# Fitting a nanobody to the endonuclease VapC

The target is the tRNA(fMet)-specific endonuclease VapC from Armatimonas, or possibly one domain of it. The site is mostly helical, with adjoining loops, and mixes hydrophobic and charged side chains.

Target sequence: MDTNIVRAILAGEPTVAQNVLATPAENLFLSAVAVEEMTRGRLAELNDAREGKSKVGITLAYEWFLETLHLVHRFQILNYTDADEAQFKQFPASVKRIGRQDCRIAAQALNHGIVVVTRNTTHFSQVPGLLCEDWTLLHEPE

Starting nanobody: QVQLQESGGGLVQAGGSLRLSCAASGNIFSIYSAGWYRQAPGKEREFVAAITTSGSADYADSVKGRFTISRDNAKNTVYLQMNSLKPEDTAVYYCASNALYYWGQGTQVTVSS

Structure prediction before any mutation:
């Protein structure tokens, strides 16, 4: 049972993207919180393009936005439930210091018994009982 | 599974030219945008160029007028023509597609002064 929540697929992180693509889809979940963050990033990029503040033009920004929505739909999405919010609220303040949205992801992972995939293992390791992995580590491709 | 494979890197003197190619398995470039990114040692990966499915292109300011991105959908290949190369263009160049979620393994470009 190698079920994982992937917090986000970071642009410019080829090792993370390749590990995600190599994982069977039934073993990958995308948190509703991660979907929110990915969507917010693309909407900000669209806004920058409209204002002439971006290195990319508006046409590419729209294509990236729609391509991101297509990618999200290829994952199983973990809805954020009342049980997840209850688990989140039970975290002590010392744990919540890692960030409220990261704690919400952690709550989902604890409730489902699954691993959080993140670059920030030092933050997520502060959550008792949570397993996390850093998928930026590259196997030698040779 | 989708694979992207870069080629065309190498060592070149300043002022010279290289053409990078990115071949995709499957018909990915007729469906998705494509782009080139680069990463020099000790630096963050940076945007170089991107091209829409309809052929509109965007470039980083540092390469405008020197680099040209293009696509050949019949060959399922994207190109980066790099002219007037400078030592600061030295980096590993990565091909990317599908909102930057498909990546190649990179090809080294080294520009000597």
């Amino acid at each position: 049972m190698d079920t994982n929540i992937v917090r986000a697929i970071l642009a410019g992180e080829p090792t993370v993207a390749q590990n995600v693509l190599a994982t069977p889809a039934e073993n990958l979940f995308l948190s509703a919180v991660a979907v929110e963050e990915m969507t917010r990033g693309r909407l900000a990029e669209l806004n920058d393009a409209r204002e002439g503040k971006s290195k990319v033009g508006i046409t590419l920004a729209y294509e990236w936005f729609l391509e991101t929505l297509h990618l999200v739909h290829r994952f199983q999405i973990l809805n954020y439930t009342d049980a997840d919010e209850a688990q989140f609220k039970q975290f002590p303040a010392s744990v919540k210091r890692i960030g409220r949205q990261d704690c919400r992801i952690a709550a989902q992972a604890l409730n489902h018994g699954i691993v959080v995939v993140t670059r920030n293992t030092t933050h997520f390791s502060q959550v008792p009982g949570l397993l996390c992995e850093d998928w930026t580590l590259l196997h030698e491709p040779e | 599974q989708v694979q992207l494979q870069e080629s065309g890197g190498g060592l070149v003197q300043a002022g010279g030219s290289l053409r990078l190619s990115c071949a995709a398995s499957g018909n990915i470039f007729s469906i998705y945008s494509a782009g080139w990114y680069r990463q020099a040692p000790g630096k963050e990966r940076e945007f170089v160029a991107a091209i829409t499915t309809s052929g509109s292109a965007d470039y980083a300011d540092s390469v405008k007028g020197r680099f040209t991105i293009s696509r050949d959908n019949a060959k399922n290949t994207v190109y980066l023509q790099m002219n007037s190369l400078k030592p600061e263009d030295t980096a590993v160049y990565y091909c990317a597609s599908n909102a930057l979620y498909y990546w190649g393994q990179g090809t080294q470009v080294t520009v000597s002064s």

All structures and outcomes here are computed predictions, untested by experiment. Residues are numbered sequentially along each chain, not by an antibody scheme. Every replacement is in the binder, and target residues are identified as such.

## Trial 1: A50L, S54N, Y101G and Y102V

In CDR2, A50 rests on target L60 and S54 grazes target E63. In CDR3, Y101 meets target L71, while Y102 touches target L21 and hydrogen-bonds to target R74. Under these four replacements, predicted affinity falls sharply. No reliable pose emerges, and no single replacement can be blamed.

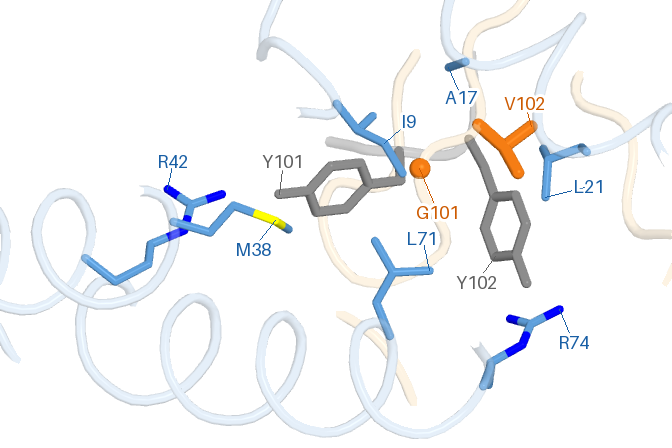
Y101G and Y102V overlaid on the earlier pose, with old side chains gray, new ones orange and target residues, including L21, L71 and R74, blue. Throughout, dashed lines are the polar contacts of just the one model drawn; the text follows the consensus of the predictions, so the two can differ.

## Trial 2: L100D and Y101A

In the starting CDR3, L100 lies against target A11 and Y101 against target L71. The pair is a predicted loss for binding. The variant cannot be placed with confidence, perhaps because it gives up nonpolar surface and adds a charge.

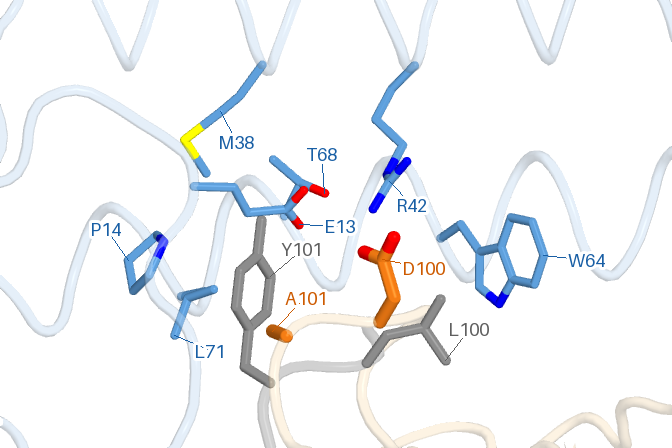
Y101A and L100D, with target R42, W64 and L71.

## Trial 3: Y101L

Only Y101, the neighbor of target L71, changes. The variant's affinity is estimated to be higher than that of the starting design, making it the best design so far.

L101 touches both target L21 and L71, although Y102 loses its hydrogen bond to target R74. Leucine probably fits between these aliphatic side chains better than a bulky aromatic ring does.

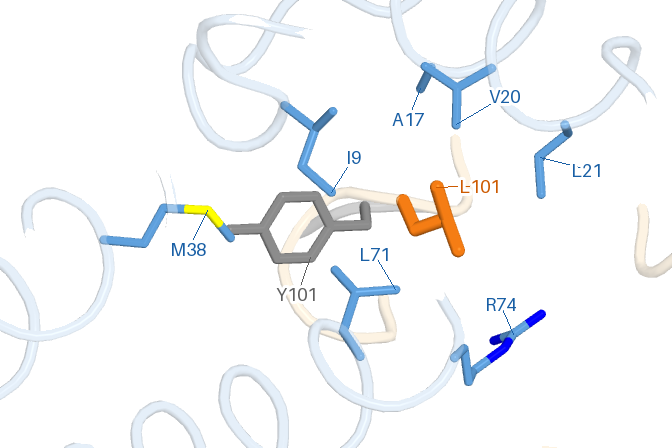
Y101L, with target V20, L21 and L71.

## Trial 4: T52N, D58I, A99I and Y102Q

In CDR2, T52 contacts target T59, L60 and E63, while D58 touches target V56 and L60 and hydrogen-bonds to the backbone of target G57. In CDR3, A99 bonds through its backbone to target E67, and Y102 leans on target L21. Following these replacements, modelled binding is greatly reduced. Without a dependable pose, the cause stays unresolved.

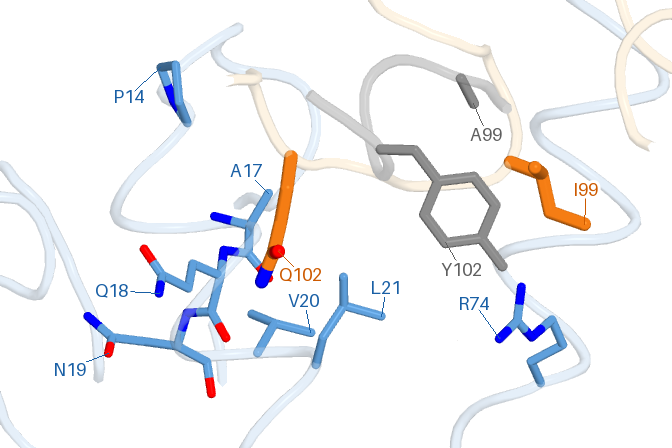
A99I and Y102Q overlaid on the earlier pose, with target A17, L21 and R74.

## Trial 5: D58S

Serine shortens and neutralizes the side chain lying against target V56, G57 and L60. D58S is expected to weaken binding severely. No convincing complex results, suggesting that this version of the binder relies on the aspartate's packing or charge.

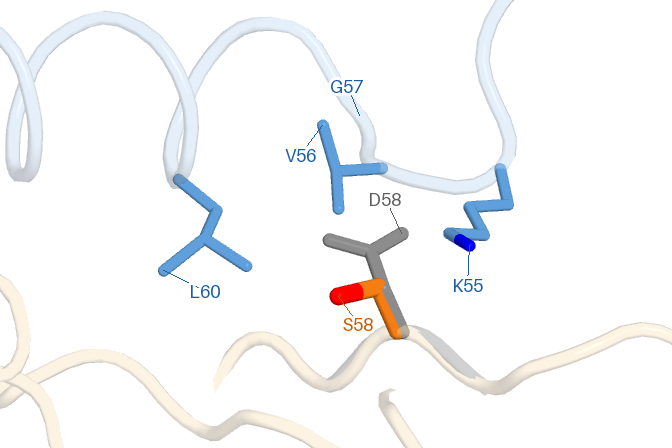
D58S overlaid on the earlier pose, with target K55, V56, G57 and L60.

## Trial 6: T52S and N98F

T52 sits against target T59, L60 and E63, while N98 in CDR3 only brushes target E67, L71 and R74. The computed outcome is a large gain in binding, and both replacements join Y101L in the best design so far.

S52 keeps only target L60, but F98 lies against target H70, L71 and R74. Binder S56 also gains contact with target T59, and binder A99 with target L71. The phenyl ring plausibly covers helix surface that asparagine leaves exposed, though its effect cannot be separated from that of T52S.

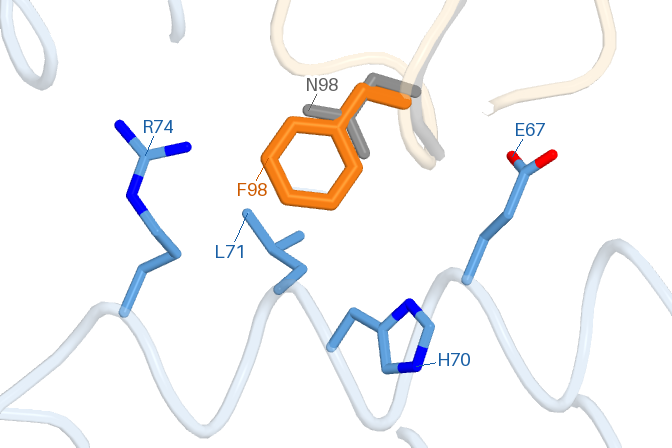
N98F, with target E67, H70, L71 and R74.

## Trial 7: Y32L and L101I

Y32 in CDR1 rests on target E67, and L101 spans target L21 and L71. Under this pair, predicted affinity drops steeply, and the pose becomes uncertain. Isoleucine branches closer to the backbone than leucine and may fit poorly, but Y32L could also contribute.

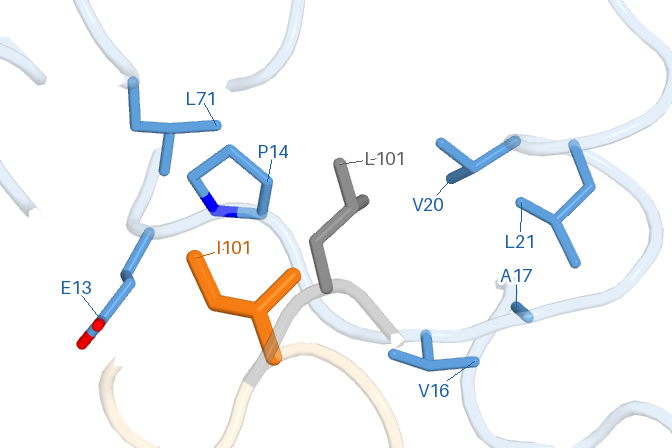
L101I, with target A17, L21 and L71.

## Trial 8: S33L, T53K, Y59F and Y102F

S33 in CDR1 hydrogen-bonds to target W64 and E67, and T53 in CDR2 to target E63. Y59 grazes target K55, while Y102 touches target L21 and has regained its bond to target R74. The set is a heavy loss for predicted binding. No trustworthy pose remains. Each replacement removes a hydroxyl, so lost hydrogen bonds are a likely cause.

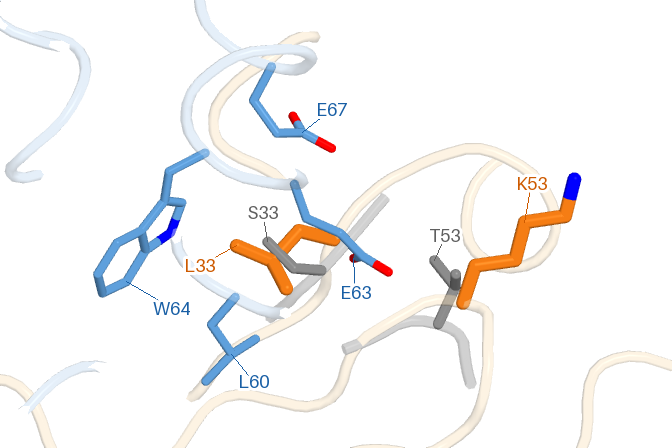
S33L and T53K, with target E63, W64 and E67.

## Trial 9: S52Y and Y102W

S52 touches target L60, and Y102 engages target L21 and R74. This variant's affinity is estimated to be far lower than that of the best design so far. Its placement is unresolved. Both side chains grow, so crowding at either position is plausible.

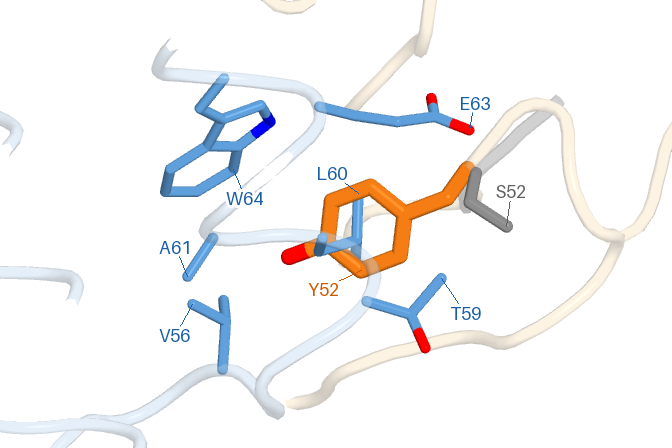
S52Y overlaid on the earlier pose, with target T59, L60 and E63.

## Trial 10: D58S

D58S now enters a binder carrying S52 and F98, where D58 still contacts target V56, G57 and L60. Following the replacement, modelled binding is reduced, so D58 stays.

S58 keeps the bond to the backbone of target G57 but not the packing. Binder F47 also loses target V56, and binder A50 and S52 lose target L60. The shorter side chain seems to loosen this whole edge of the interface.

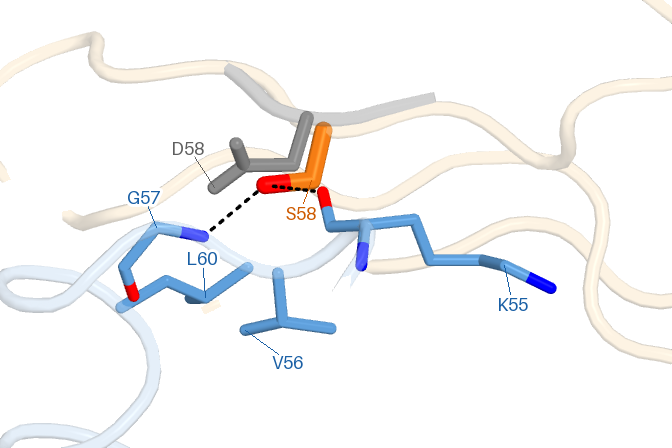
D58S, with target V56, G57 and L60.

## Trial 11: S33R, I51N, S52H and L101M

S33 bonds to target W64 and E67. S52 touches target L60, which its CDR2 neighbor I51 scarcely reaches, and L101 meets target L21 and L71. These replacements are expected to weaken binding greatly. No reliable pose is found. Larger residues in place of both serines may crowd the target helix, though the other changes could matter too.

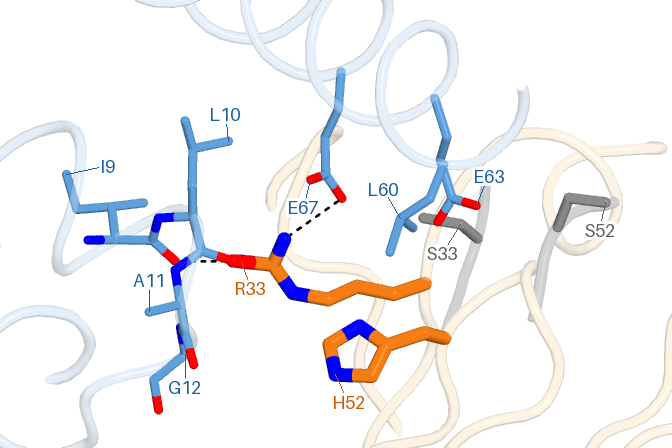
S33R and S52H, with target L60, E63 and E67.

## Trial 12: Y32N and Y59K

Y32 lies on target E67, and Y59 in CDR2 skims target K55. The predicted outcome is no real change in binding, and neither replacement is kept. N32 only grazes target E63 and E67, while K59 remains marginal to target K55. Neither aromatic ring appears essential.

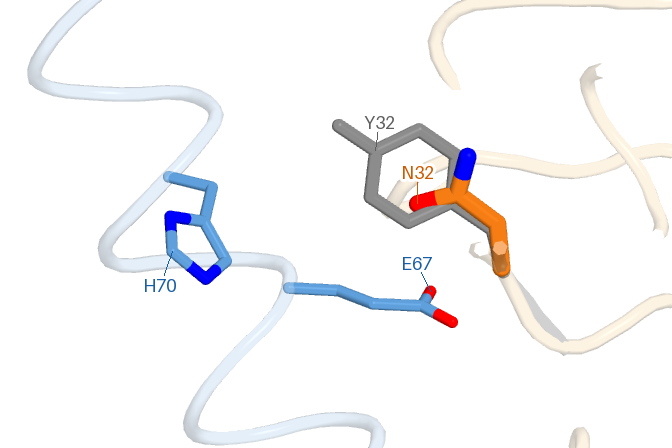
Y32N, with target E67 and H70.

## Trial 13: S56N and A99S

S56 in CDR2 touches target T59. A99 contacts target E67 and L71, bonding to the former through its backbone. Under this pair, computed affinity hardly moves, and the best design so far stands.

N56 largely loses target T59. S99 keeps target L71 and trades the bond to target E67 for hydrogen bonds to target T68. Gains and losses may roughly cancel.

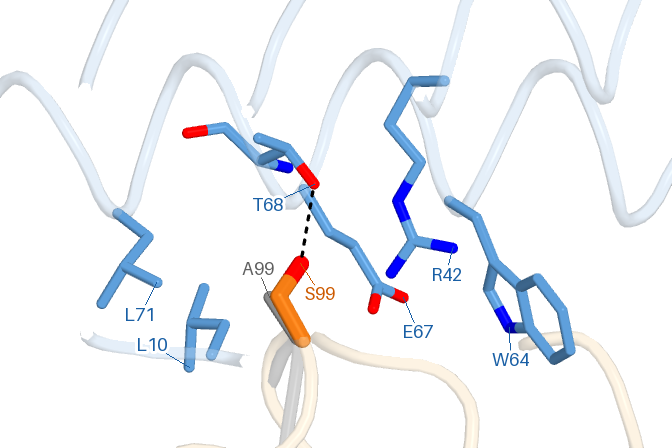
A99S, with target E67, T68 and L71.

## Trial 14: I31R, D58S, A99V and L100G

I31 in CDR1 has no steady target contact. D58 meets target V56, G57 and L60, A99 meets target E67 and L71, and L100 now only brushes target L10, G12 and A17. The combination is a predicted gain for binding, and all four replacements are carried forward.

V99 loses the backbone hydrogen bond but nestles against target W64, E67 and L71, and F98 adds target E67. R31 finds no steady partner, and G100 grazes target A17. S58 again keeps only its bond to target G57, while A50 and S52 lose target L60. Because D58S alone is unfavorable in both its trials, the other replacements probably compensate. Valine's fuller packing is one candidate, but no variant isolates it.

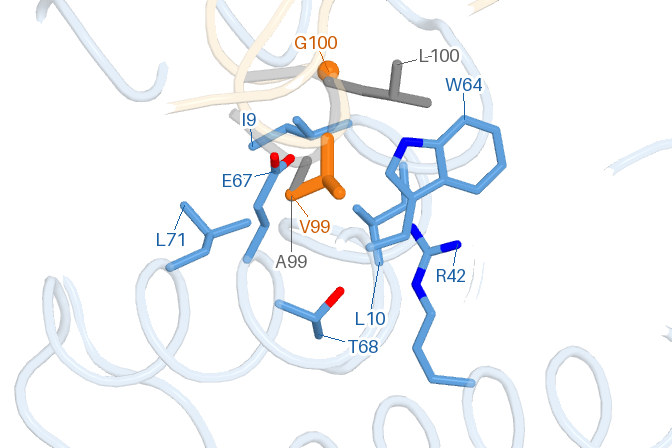
A99V and L100G, with target W64, E67 and L71.

## Trial 15: Y59F

Y59, in faint contact with target K55, loses its hydroxyl. The variant's affinity is estimated to be close to that of the best design so far, and it is not adopted. F59 is just as peripheral, suggesting that the hydroxyl contributes little.

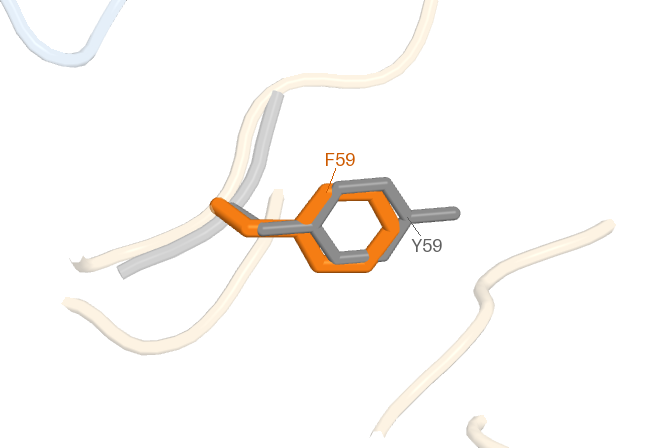
Y59F, with no target residue near enough to be drawn.

## Trial 16: F98Y

A hydroxyl is added to the ring covering target E67, H70, L71 and R74. Following F98Y, modelled binding is essentially unaltered, and F98 stays. Y98 loses target H70 but keeps the other contacts, so the shared ring is probably what matters.

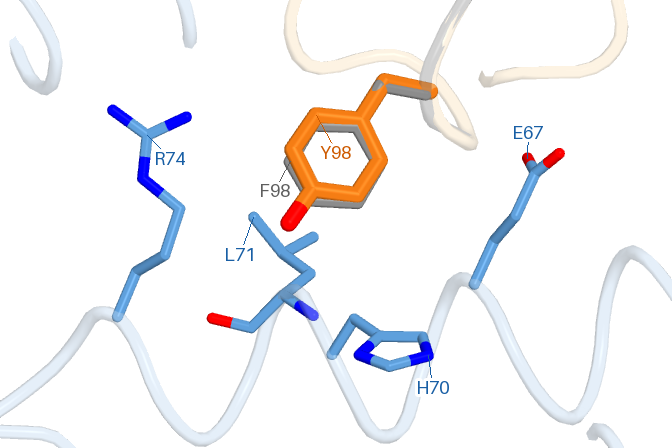
F98Y, with target E67, H70, L71 and R74.

## What this target wants from a binder

The best design overall comes from trial 14 and carries I31R, T52S, D58S, N98F, A99V, L100G and Y101L. It is predicted to bind far better than the starting nanobody, through a confidently modelled interface.

Final sequence: QVQLQESGGGLVQAGGSLRLSCAASGNIFSRYSAGWYRQAPGKEREFVAAISTSGSASYADSVKGRFTISRDNAKNTVYLQMNSLKPEDTAVYYCASFVGLYWGQGTQVTVSS

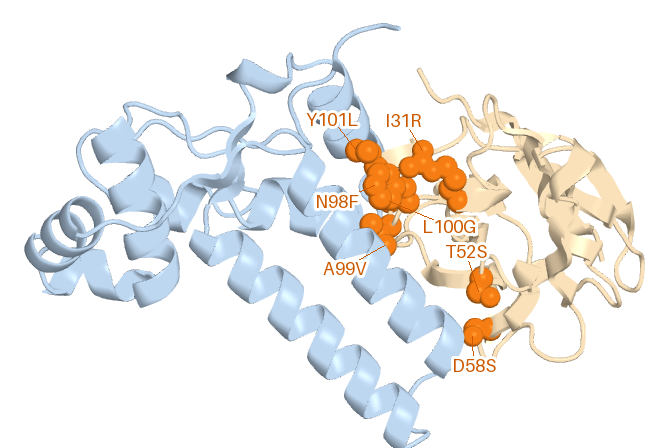
The whole final complex, with the target pale blue, the binder pale orange and side chains that differ from the start as orange spheres.

The predictions favor a hydrophobic CDR3 surface around target L71, with an aromatic ring at binder position 98, a compact residue such as valine at 99, and leucine at 101. Beside these, Y102 touches target L21 and hydrogen-bonds to target R74.

They also favor small hydroxyl-bearing residues in the other loops, with S33 bonding to target W64 and E67, and T53 to target E63. Framework residues R45 and W103 hold target G12 and P14. Binder positions 32 and 59 tolerate some change.

The predictions argue against D58S on its own. Bulky residues at 33, 52 or 53, very small ones at 101, and replacement of Y102 also look best avoided, although each of these appears only alongside other replacements.